Fitting a nanobody to a GIY-YIG nuclease

The starting design is a nanobody that rests its CDR2 loop against a helix and the neighboring strand and loop of its target, a GIY-YIG nuclease family protein from Eggerthellaceae. No experimental measurements are involved: all structures and binding effects here are computational predictions.

Target sequence: MDKSRRSQLKREALSFKPRMGVVRFLCKETGERFLVAAPNVEARVNRVRLQVETGTMRNKRFEELWRRCGEEGFEVSVAEELEYADGVEDYTDELDILLQICLERDGGAQRL

Starting nanobody: EVQLVESGGGLVQAGGSLRLSCVASGISIEGNTLAWYRQPPGNERDWVATILPRATVKADSVKGRFTVSRDNAKNTLYLQMNSLEPEDTATYYCWDRNNRIWGQGTLVTVSS

The two are predicted to dock like this:
């Protein structure tokens, strides 16, 4: 693989990095907020939908609200986004710290 | 004993740049979570940016303009501020989350 092609592939890989950070689920009816950290925020939202559908969601208050109000009854957003750094492939510790920070700033929110 | 001392503030024209420093003594900042906050005149202290062990996160208002970094050999946290706007006028504070200590602040004034 020549140098030009390798550089192109690296740029393409960097442009496809998923958004990473803390996802916030706000129940519009009650104002209750649920936070979860994820290395891929879009994939985590998809997993949450599946967990409620299959009855495997561990946060039972969230499951109750989701079943009652539906996905459209929630505002789903990225509370904080974590920036990628060169040479780092595992952000588990940083995501946990960021979640703790988000929970401290929003005293009424709970872990999903 | 343990202290954080900010410096690098001053008067700058809109569109200009400044680099703030926060020198720690009595503790090591390596591996810590540190943050920059700012307090505009007559207002509450606002979060600006946080540096985690291997990642950063910034307030939306400063994304693309400010960069937080650290130099472990100098035990110093930095805030590089580019494209400054009058709204960036504030006293800037560094904060070490691990040790729960604040610096005394450095004043930044951005004139139009």
């Amino acid at each position: 693989m020549d140098k030009s092609r390798r550089s192109q592939l690296k740029r393409e890989a960097l442009s496809f990095k998923p958004r990473m950070g803390v996802v916030r689920f706000l129940c519009k009816e009650t104002g209750e907020r649920f936070l979860v950290a994820a290395p891929n925020v879009e994939a985590r939202v998809n997993r949450v939908r599946l967990q409620v559908e299959t009855g495997t969601m561990r946060n039972k208050r969230f499951e109750e609200l989701w079943r009652r109000c539906g996905e459209e009854g929630f505002e789903v957003s990225v509370a904080e986004e974590l920036e990628y750094a060169d040479g780092v492939e595992d952000y588990t510790d940083e995501l946990d710290i960021l979640l703790q920070i988000c929970l401290e700033r929003d005293g009424g929110a709970q872990r999903l | 004993e343990v202290q954080l001392v900010e410096s690098g503030g001053g008067l700058v024209q809109a569109g200009g740049s400044l680099r703030l420093s926060c020198v720690a003594s009595g503790i090591s900042i390596e591996g810590n979570t540190l943050a920059w906050y700012r307090q505009p005149p007559g207002n509450e202290r606002d979060w600006v940016a946080t540096i985690l062990p291997r990642a950063t996160v910034k307030a939306d208002s400063v994304k693309g303009r400010f960069t937080v970094s650290r130099d472990n050999a100098k035990n110093t946290l930095y805030l590089q501020m580019n494209s400054l706007e009058p709204e960036d006028t504030a006293t800037y504070y560094c904060w070490d989350r691990n040790n729960r200590i604040w610096g005394q602040g450095t004043l930044v004034t951005v004139s139009s």

Numbering runs sequentially along each chain and follows no antibody scheme. In CDR2, Leu52 and Pro53 lie against the target's helical Ile97, Arg54 forms a salt bridge with its Glu94, and Ala55 nestles against its Leu82, Tyr91 and Glu94. The binder's Thr56 and Lys58 hold target Glu83, while Val57 and framework Trp47 meet target Glu80. From CDR3, Arg97 pairs with target Glu104. Every edit is made in the nanobody, and each design is compared with the baseline, the best design up to that point.

The first design puts aspartate in place of Thr33, proline in place of Ala55 and leucine in place of Val57. It scores far below the baseline and has no reliable docked structure. Aspartate brings negative charge toward an acidic surface and proline restricts the CDR2 backbone, so either could be at fault, but the three edits cannot be separated.

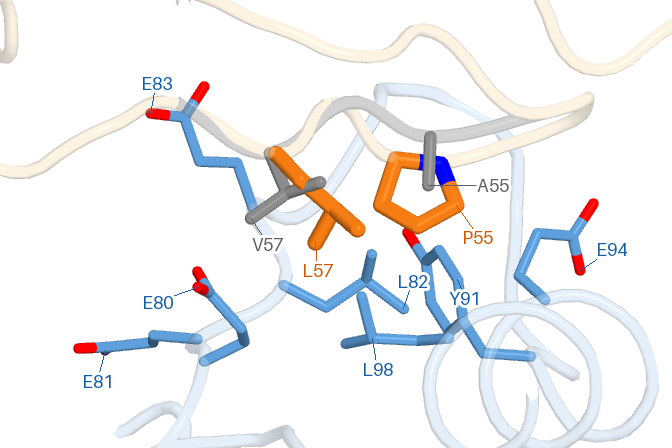
Leu57 and Pro55 overlaid on the earlier pose near target Glu80, Leu82 and Glu94, with old side chains gray, new ones orange and target residues blue. Each close-up shows one of several predicted models, with close polar atoms joined by dashes; the text counts only contacts that most of the models share.

Glutamine in place of Asn32, with arginine in place of Lys58, is predicted to be neutral. Neither residue at 32 touches the target steadily, and Arg58 makes the same salt bridge to target Glu83 that lysine did. The binder's Val57 slips off target Glu80, and the baseline stays as it is.

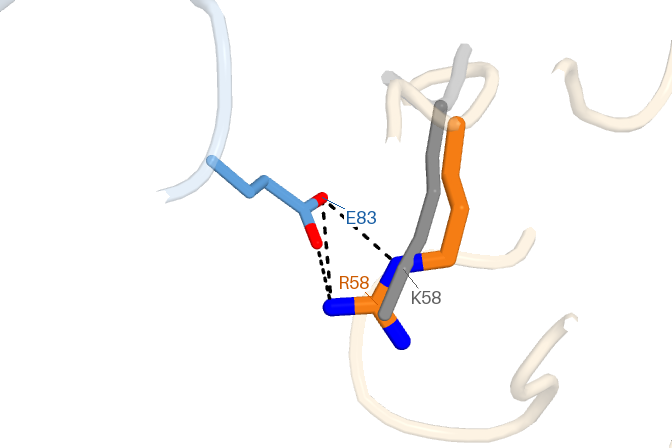
Arginine in place of Lys58, beside target Glu83.

With tyrosine in place of Pro53 and lysine in place of Val57, the nanobody is expected to be a much weaker binder. Its position on the target becomes uncertain. Pro53 had rested on target Ile97 and Val57 on Glu80, and the longer replacements may not fit there. Losing proline could also loosen the loop.

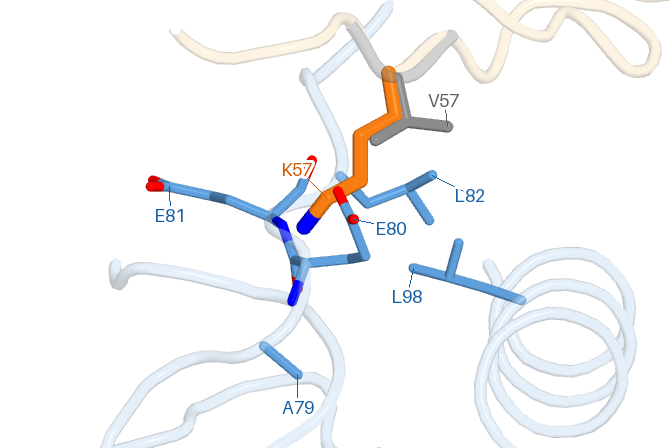
Lysine in place of Val57, overlaid on the earlier pose near target Glu80, Leu82 and Leu98.

Tyrosine in place of Arg54 and tryptophan in place of Lys58 are together predicted to be strongly deleterious. No dependable pose emerges. The original residues formed salt bridges with target Glu94 and Glu83, and Arg54 also hydrogen-bonded to the backbone of target Asp90. Uncharged aromatic rings cannot supply that charge pairing, a likely reason for the loss.

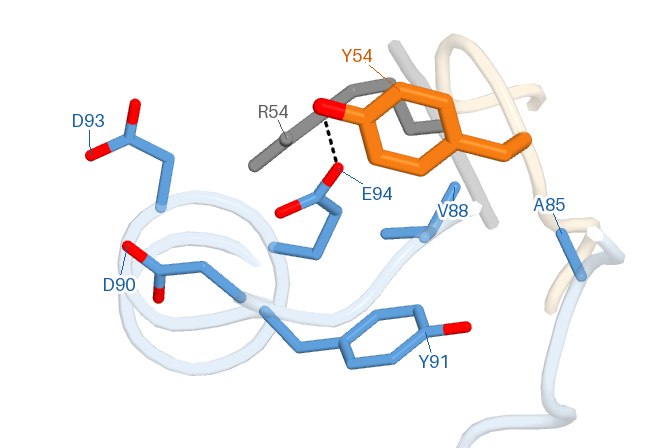
Tyrosine in place of Arg54, among target Val88, Asp90 and Glu94.

The next design has lysine in place of both Pro53 and Thr56, and asparagine in place of Arg100. It scores below the baseline. Lys53 gives up proline's contact with target Ile97 and only grazes Glu94, while Lys56 loses the hydrogen bonds threonine made to target Glu83. The binder's position 100 makes no steady contact either way. Extra positive charge near an acidic target apparently does little when it finds no firm partner.

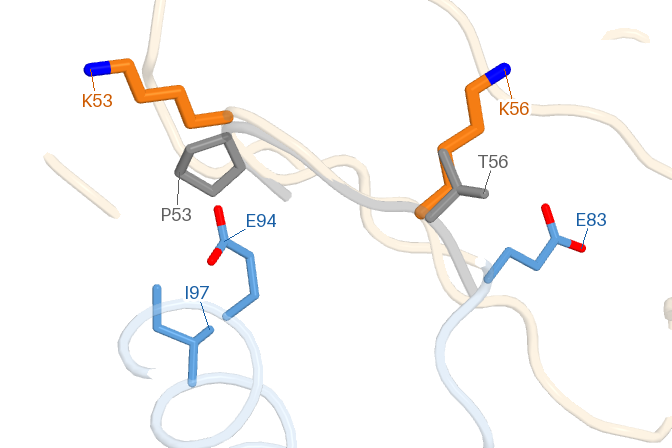
Lysines in place of Thr56 and Pro53, with target Glu83, Glu94 and Ile97.

Asparagine in place of Arg54, aspartate in place of Ala55 and alanine in place of Arg100 give a design that scores far below the baseline. It cannot be placed on the target with confidence. The edits remove the positive partner of target Glu94 and put a carboxylate where alanine touched that same glutamate, so repulsion is a plausible cause.

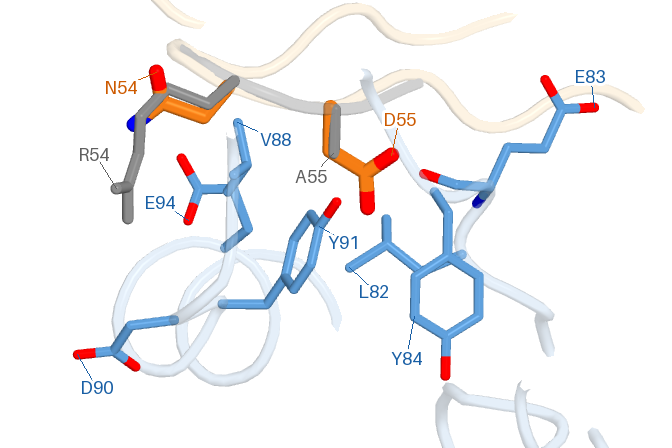
Asn54 and Asp55 overlaid on the earlier pose near target Leu82, Tyr91 and Glu94.

Arginine in place of Thr33, with threonine in place of both Ala55 and Arg100, is predicted to be deleterious. Arg33 gains a firmer contact with target Ile97, but Thr55 keeps only Glu94 of alanine's partners. The nanobody shifts, moving its Trp47 from target Glu80 to Leu98 and Ile101, and its Arg54 loses Val88 and a backbone hydrogen bond to Glu94. Branched threonine may be too large for alanine's niche.

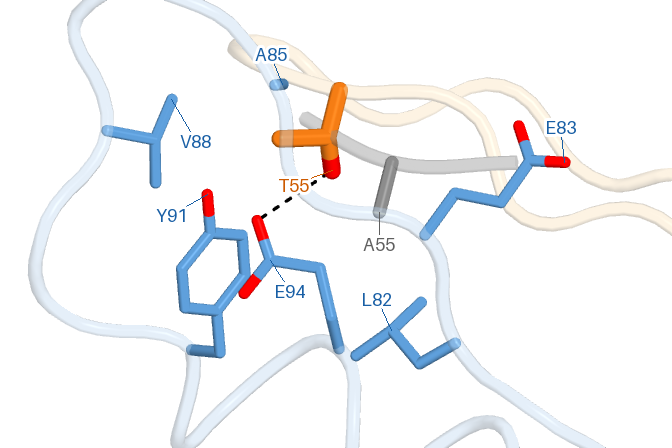
Threonine in place of Ala55, near target Leu82, Tyr91 and Glu94.

Alanine in place of Thr56, combined with arginine in place of Lys58, is predicted to be beneficial. Ala56 keeps the backbone-to-backbone hydrogen bond with target Glu83 while dropping threonine's other hydrogen bond, and Arg58 maintains the salt bridge. These contacts do not explain the gain. Arg58 was earlier part of a neutral pair, which hints at a role for alanine without isolating it. This design becomes the baseline.

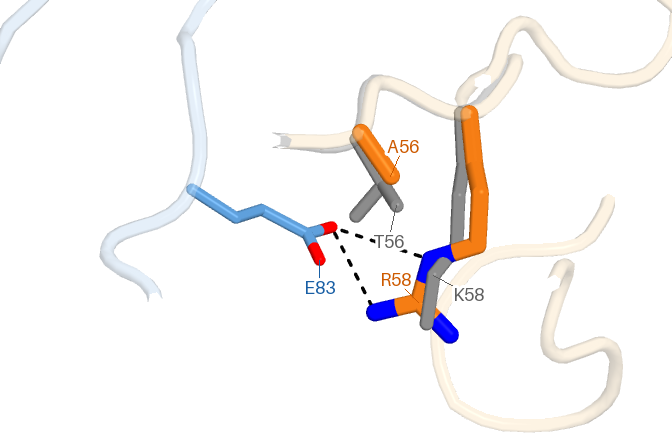
Ala56 and Arg58 replacing threonine and lysine beside target Glu83.

Glycine in place of Ala55, lysine in place of Ala56 and leucine in place of Val57 yield a design that scores above the baseline. Valine had been only skimming the target, whereas Leu57 settles against its Leu82, Glu94, Ile97 and Leu98. Gly55 and Lys56 make just light contact. The nanobody shifts so that its Trp47 gains target Leu98 and Ile101, while its Pro53 leaves Ile97 and its Arg54 lets go of Val88 and Asp90.

Better burial of the helix's hydrophobic face probably outweighs those losses. Leu57 and Lys56 each appeared earlier in a design that scored lower, so the combination seems to matter, perhaps because glycine gives the loop room to move. All three edits carry forward.

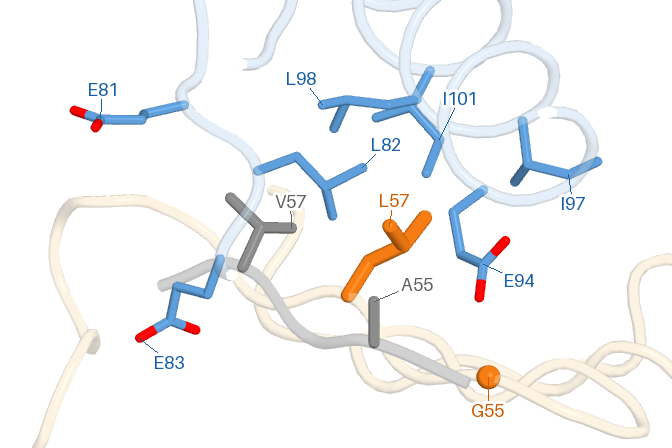
Leu57 and Gly55 replacing valine and alanine, with target Leu82, Glu94, Ile97 and Leu98.

A design with leucine in place of Gly55, lysine in place of Arg58 and methionine in place of Ala59 is expected to be a far weaker binder. Leu55 does reach target Tyr91 and Glu94, but Lys58 loses the Glu83 salt bridge. The nanobody slides toward target Glu104 and Arg105, which Met59 brushes, and its Trp47 leaves Glu80 and Leu98. Added bulk may be pushing CDR2 out of its seat, and the new contacts do not compensate.

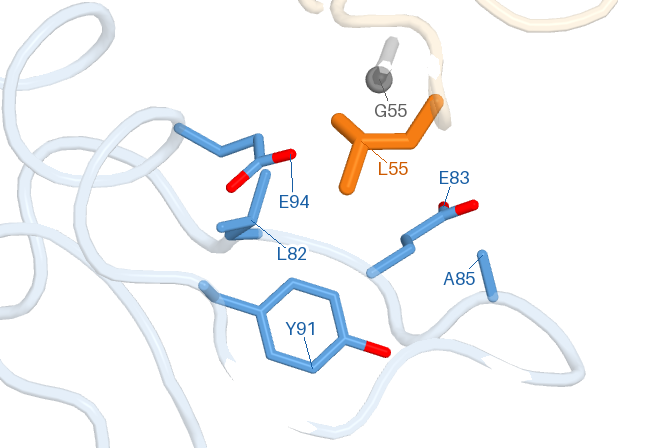
Leucine in place of Gly55, near target Tyr91 and Glu94.

Serine in place of Arg54, lysine in place of Gly55 and glycine in place of Ala59 are predicted to be highly deleterious as a set. The docking becomes unreliable, although all three original residues touched the target only lightly. Arg54 may still contribute through its charge near target Glu94, or lysine may crowd position 55.

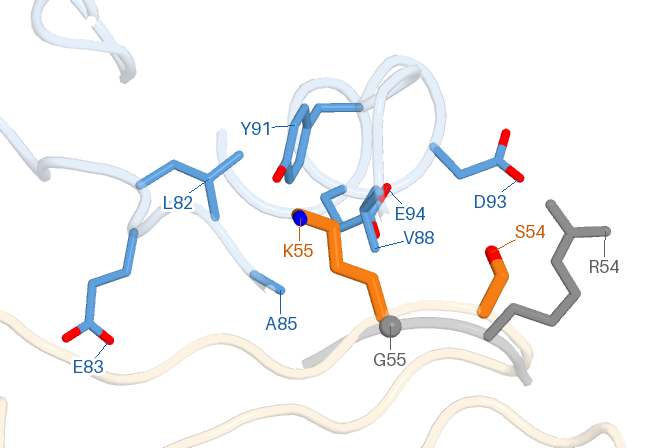
Ser54 and Lys55 overlaid on the earlier pose near target Tyr91, Asp93 and Glu94.

Putting lysine in place of Thr50 and serine in place of Leu52 sends the score far below the baseline. No clear binding arrangement remains. Leu52 had covered target Asp93, Glu94 and Ile97, with Thr50 at the edge of Ile97 and Ile101. The pair strips away nonpolar surface and sets a charge beside hydrophobic residues, both likely costs.

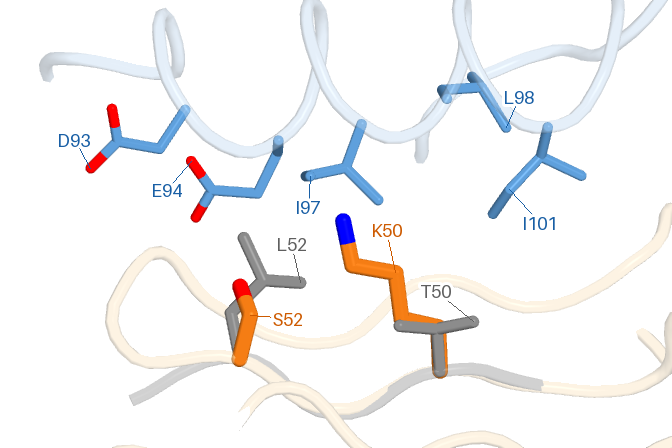
Lys50 and Ser52 overlaid on the earlier pose near target Glu94, Ile97 and Ile101.

Glycine in place of Arg54, with lysine in place of Arg58, is expected to make a much weaker binder. The modelled complex is again uncertain. Arg58 had both leaned on target Glu83 and paired with its charge. Lysine managed that salt bridge in the starting design, so it may suit the shifted pose less well, or removing Arg54 may be the real cost.

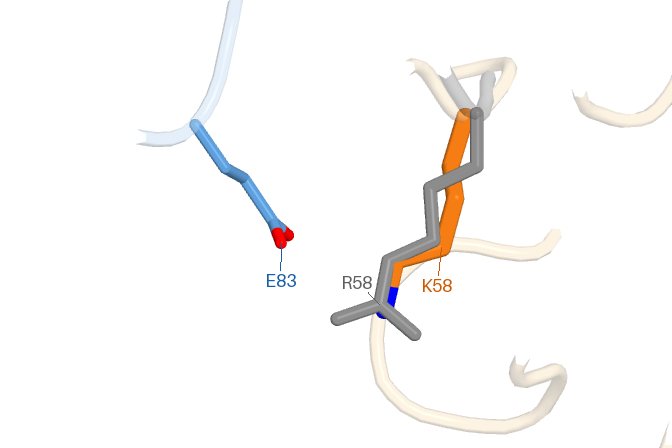
Lysine in place of Arg58, beside target Glu83.

In CDR1, glutamine in place of Asn32 and isoleucine in place of Thr33 are predicted to be beneficial. Thr33 had no steady contact in the baseline, while Ile33 rests on target Ile97, extending the hydrophobic patch. Gln32 still has no steady partner, so isoleucine is the likelier contributor, though it was not tried alone. Both edits join the baseline.

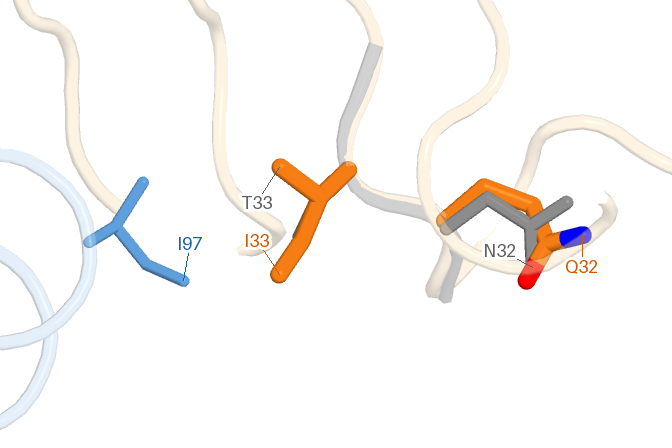
Ile33 and Gln32 replacing threonine and asparagine, with target Ile97.

With lysine in place of Arg58 and serine in place of Arg97, the design scores well below the baseline, a large drop. It has no trustworthy pose. The binder's Arg97 had hydrogen-bonded to target Gln100 and formed a salt bridge with Glu104, which short, uncharged serine cannot reproduce. The pairing with target Glu83 may suffer as well.

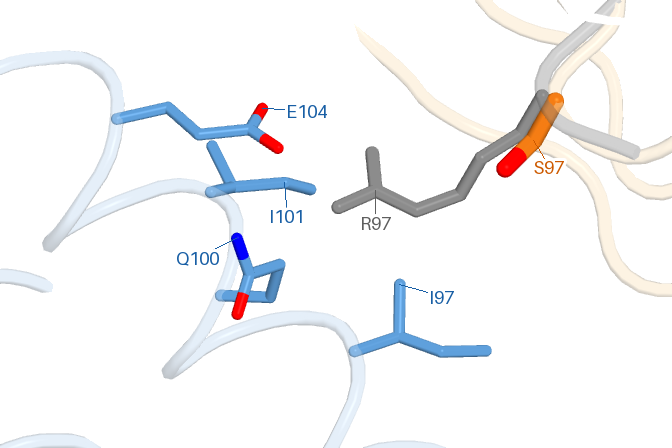
Serine in place of Arg97, near target Gln100 and Glu104.

Proline in place of Arg54, glutamate in place of Arg58 and lysine in place of Arg97 are predicted to be severely deleterious. The nanobody finds no well-defined position. Glu58 would face the like-charged target Glu83, and Pro54 removes a positive charge from the acidic patch around target Glu94. Alongside those edits, it is impossible to tell whether lysine could serve at 97.

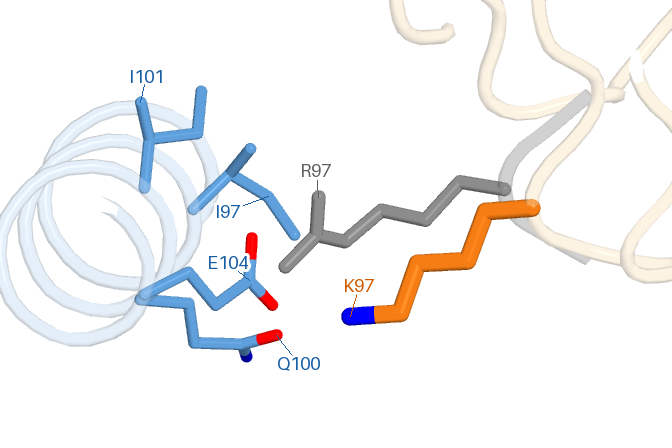
Lysine in place of Arg97, overlaid on the earlier pose near target Gln100 and Glu104.

The best design overall carries Gln32, Ile33, Gly55, Lys56, Leu57 and Arg58. It scores far above the starting design, and its interface is predicted with confidence.

Final nanobody: EVQLVESGGGLVQAGGSLRLSCVASGISIEGQILAWYRQPPGNERDWVATILPRGKLRADSVKGRFTVSRDNAKNTLYLQMNSLEPEDTATYYCWDRNNRIWGQGTLVTVSS

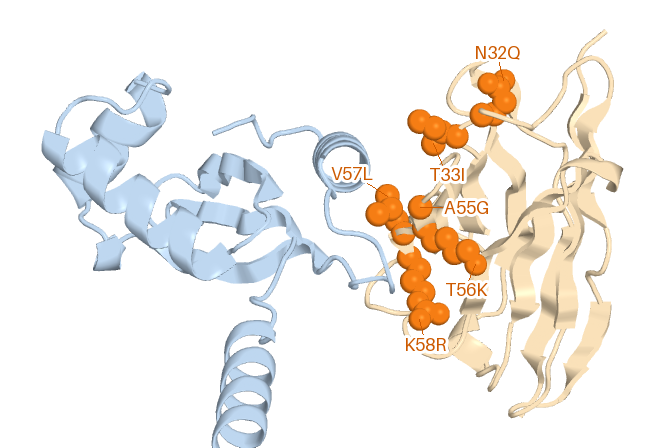
The whole final complex, with the target pale blue, the binder pale orange and side chains that differ from the start as orange spheres.

The predictions favor a hydrophobic center flanked by positive charge. The binder's Ile33, Trp47 and Leu57 together cover target Ile97, Leu98 and Ile101, while Leu52 lies against Asp93 and Glu94. On either side, Arg58 pairs with target Glu83, and Arg97 holds target Gln100 and Glu104. The framework helps too: Lys63 touches target Glu83, and Asp60 hydrogen-bonds to Glu80 and the backbone of Glu81, despite sitting close to Glu80's like charge.

The predictions also favor keeping position 55 as small as glycine or alanine, and retaining Arg54 even though its contacts end up light, since every design that replaces it scores far lower. They disfavor bulk at 55, new acidic residues facing this acidic surface, and polar or charged replacements at 33, 50, 52 and 57 around the hydrophobic center. Because the edits always came in groups, these preferences are inferences from combinations.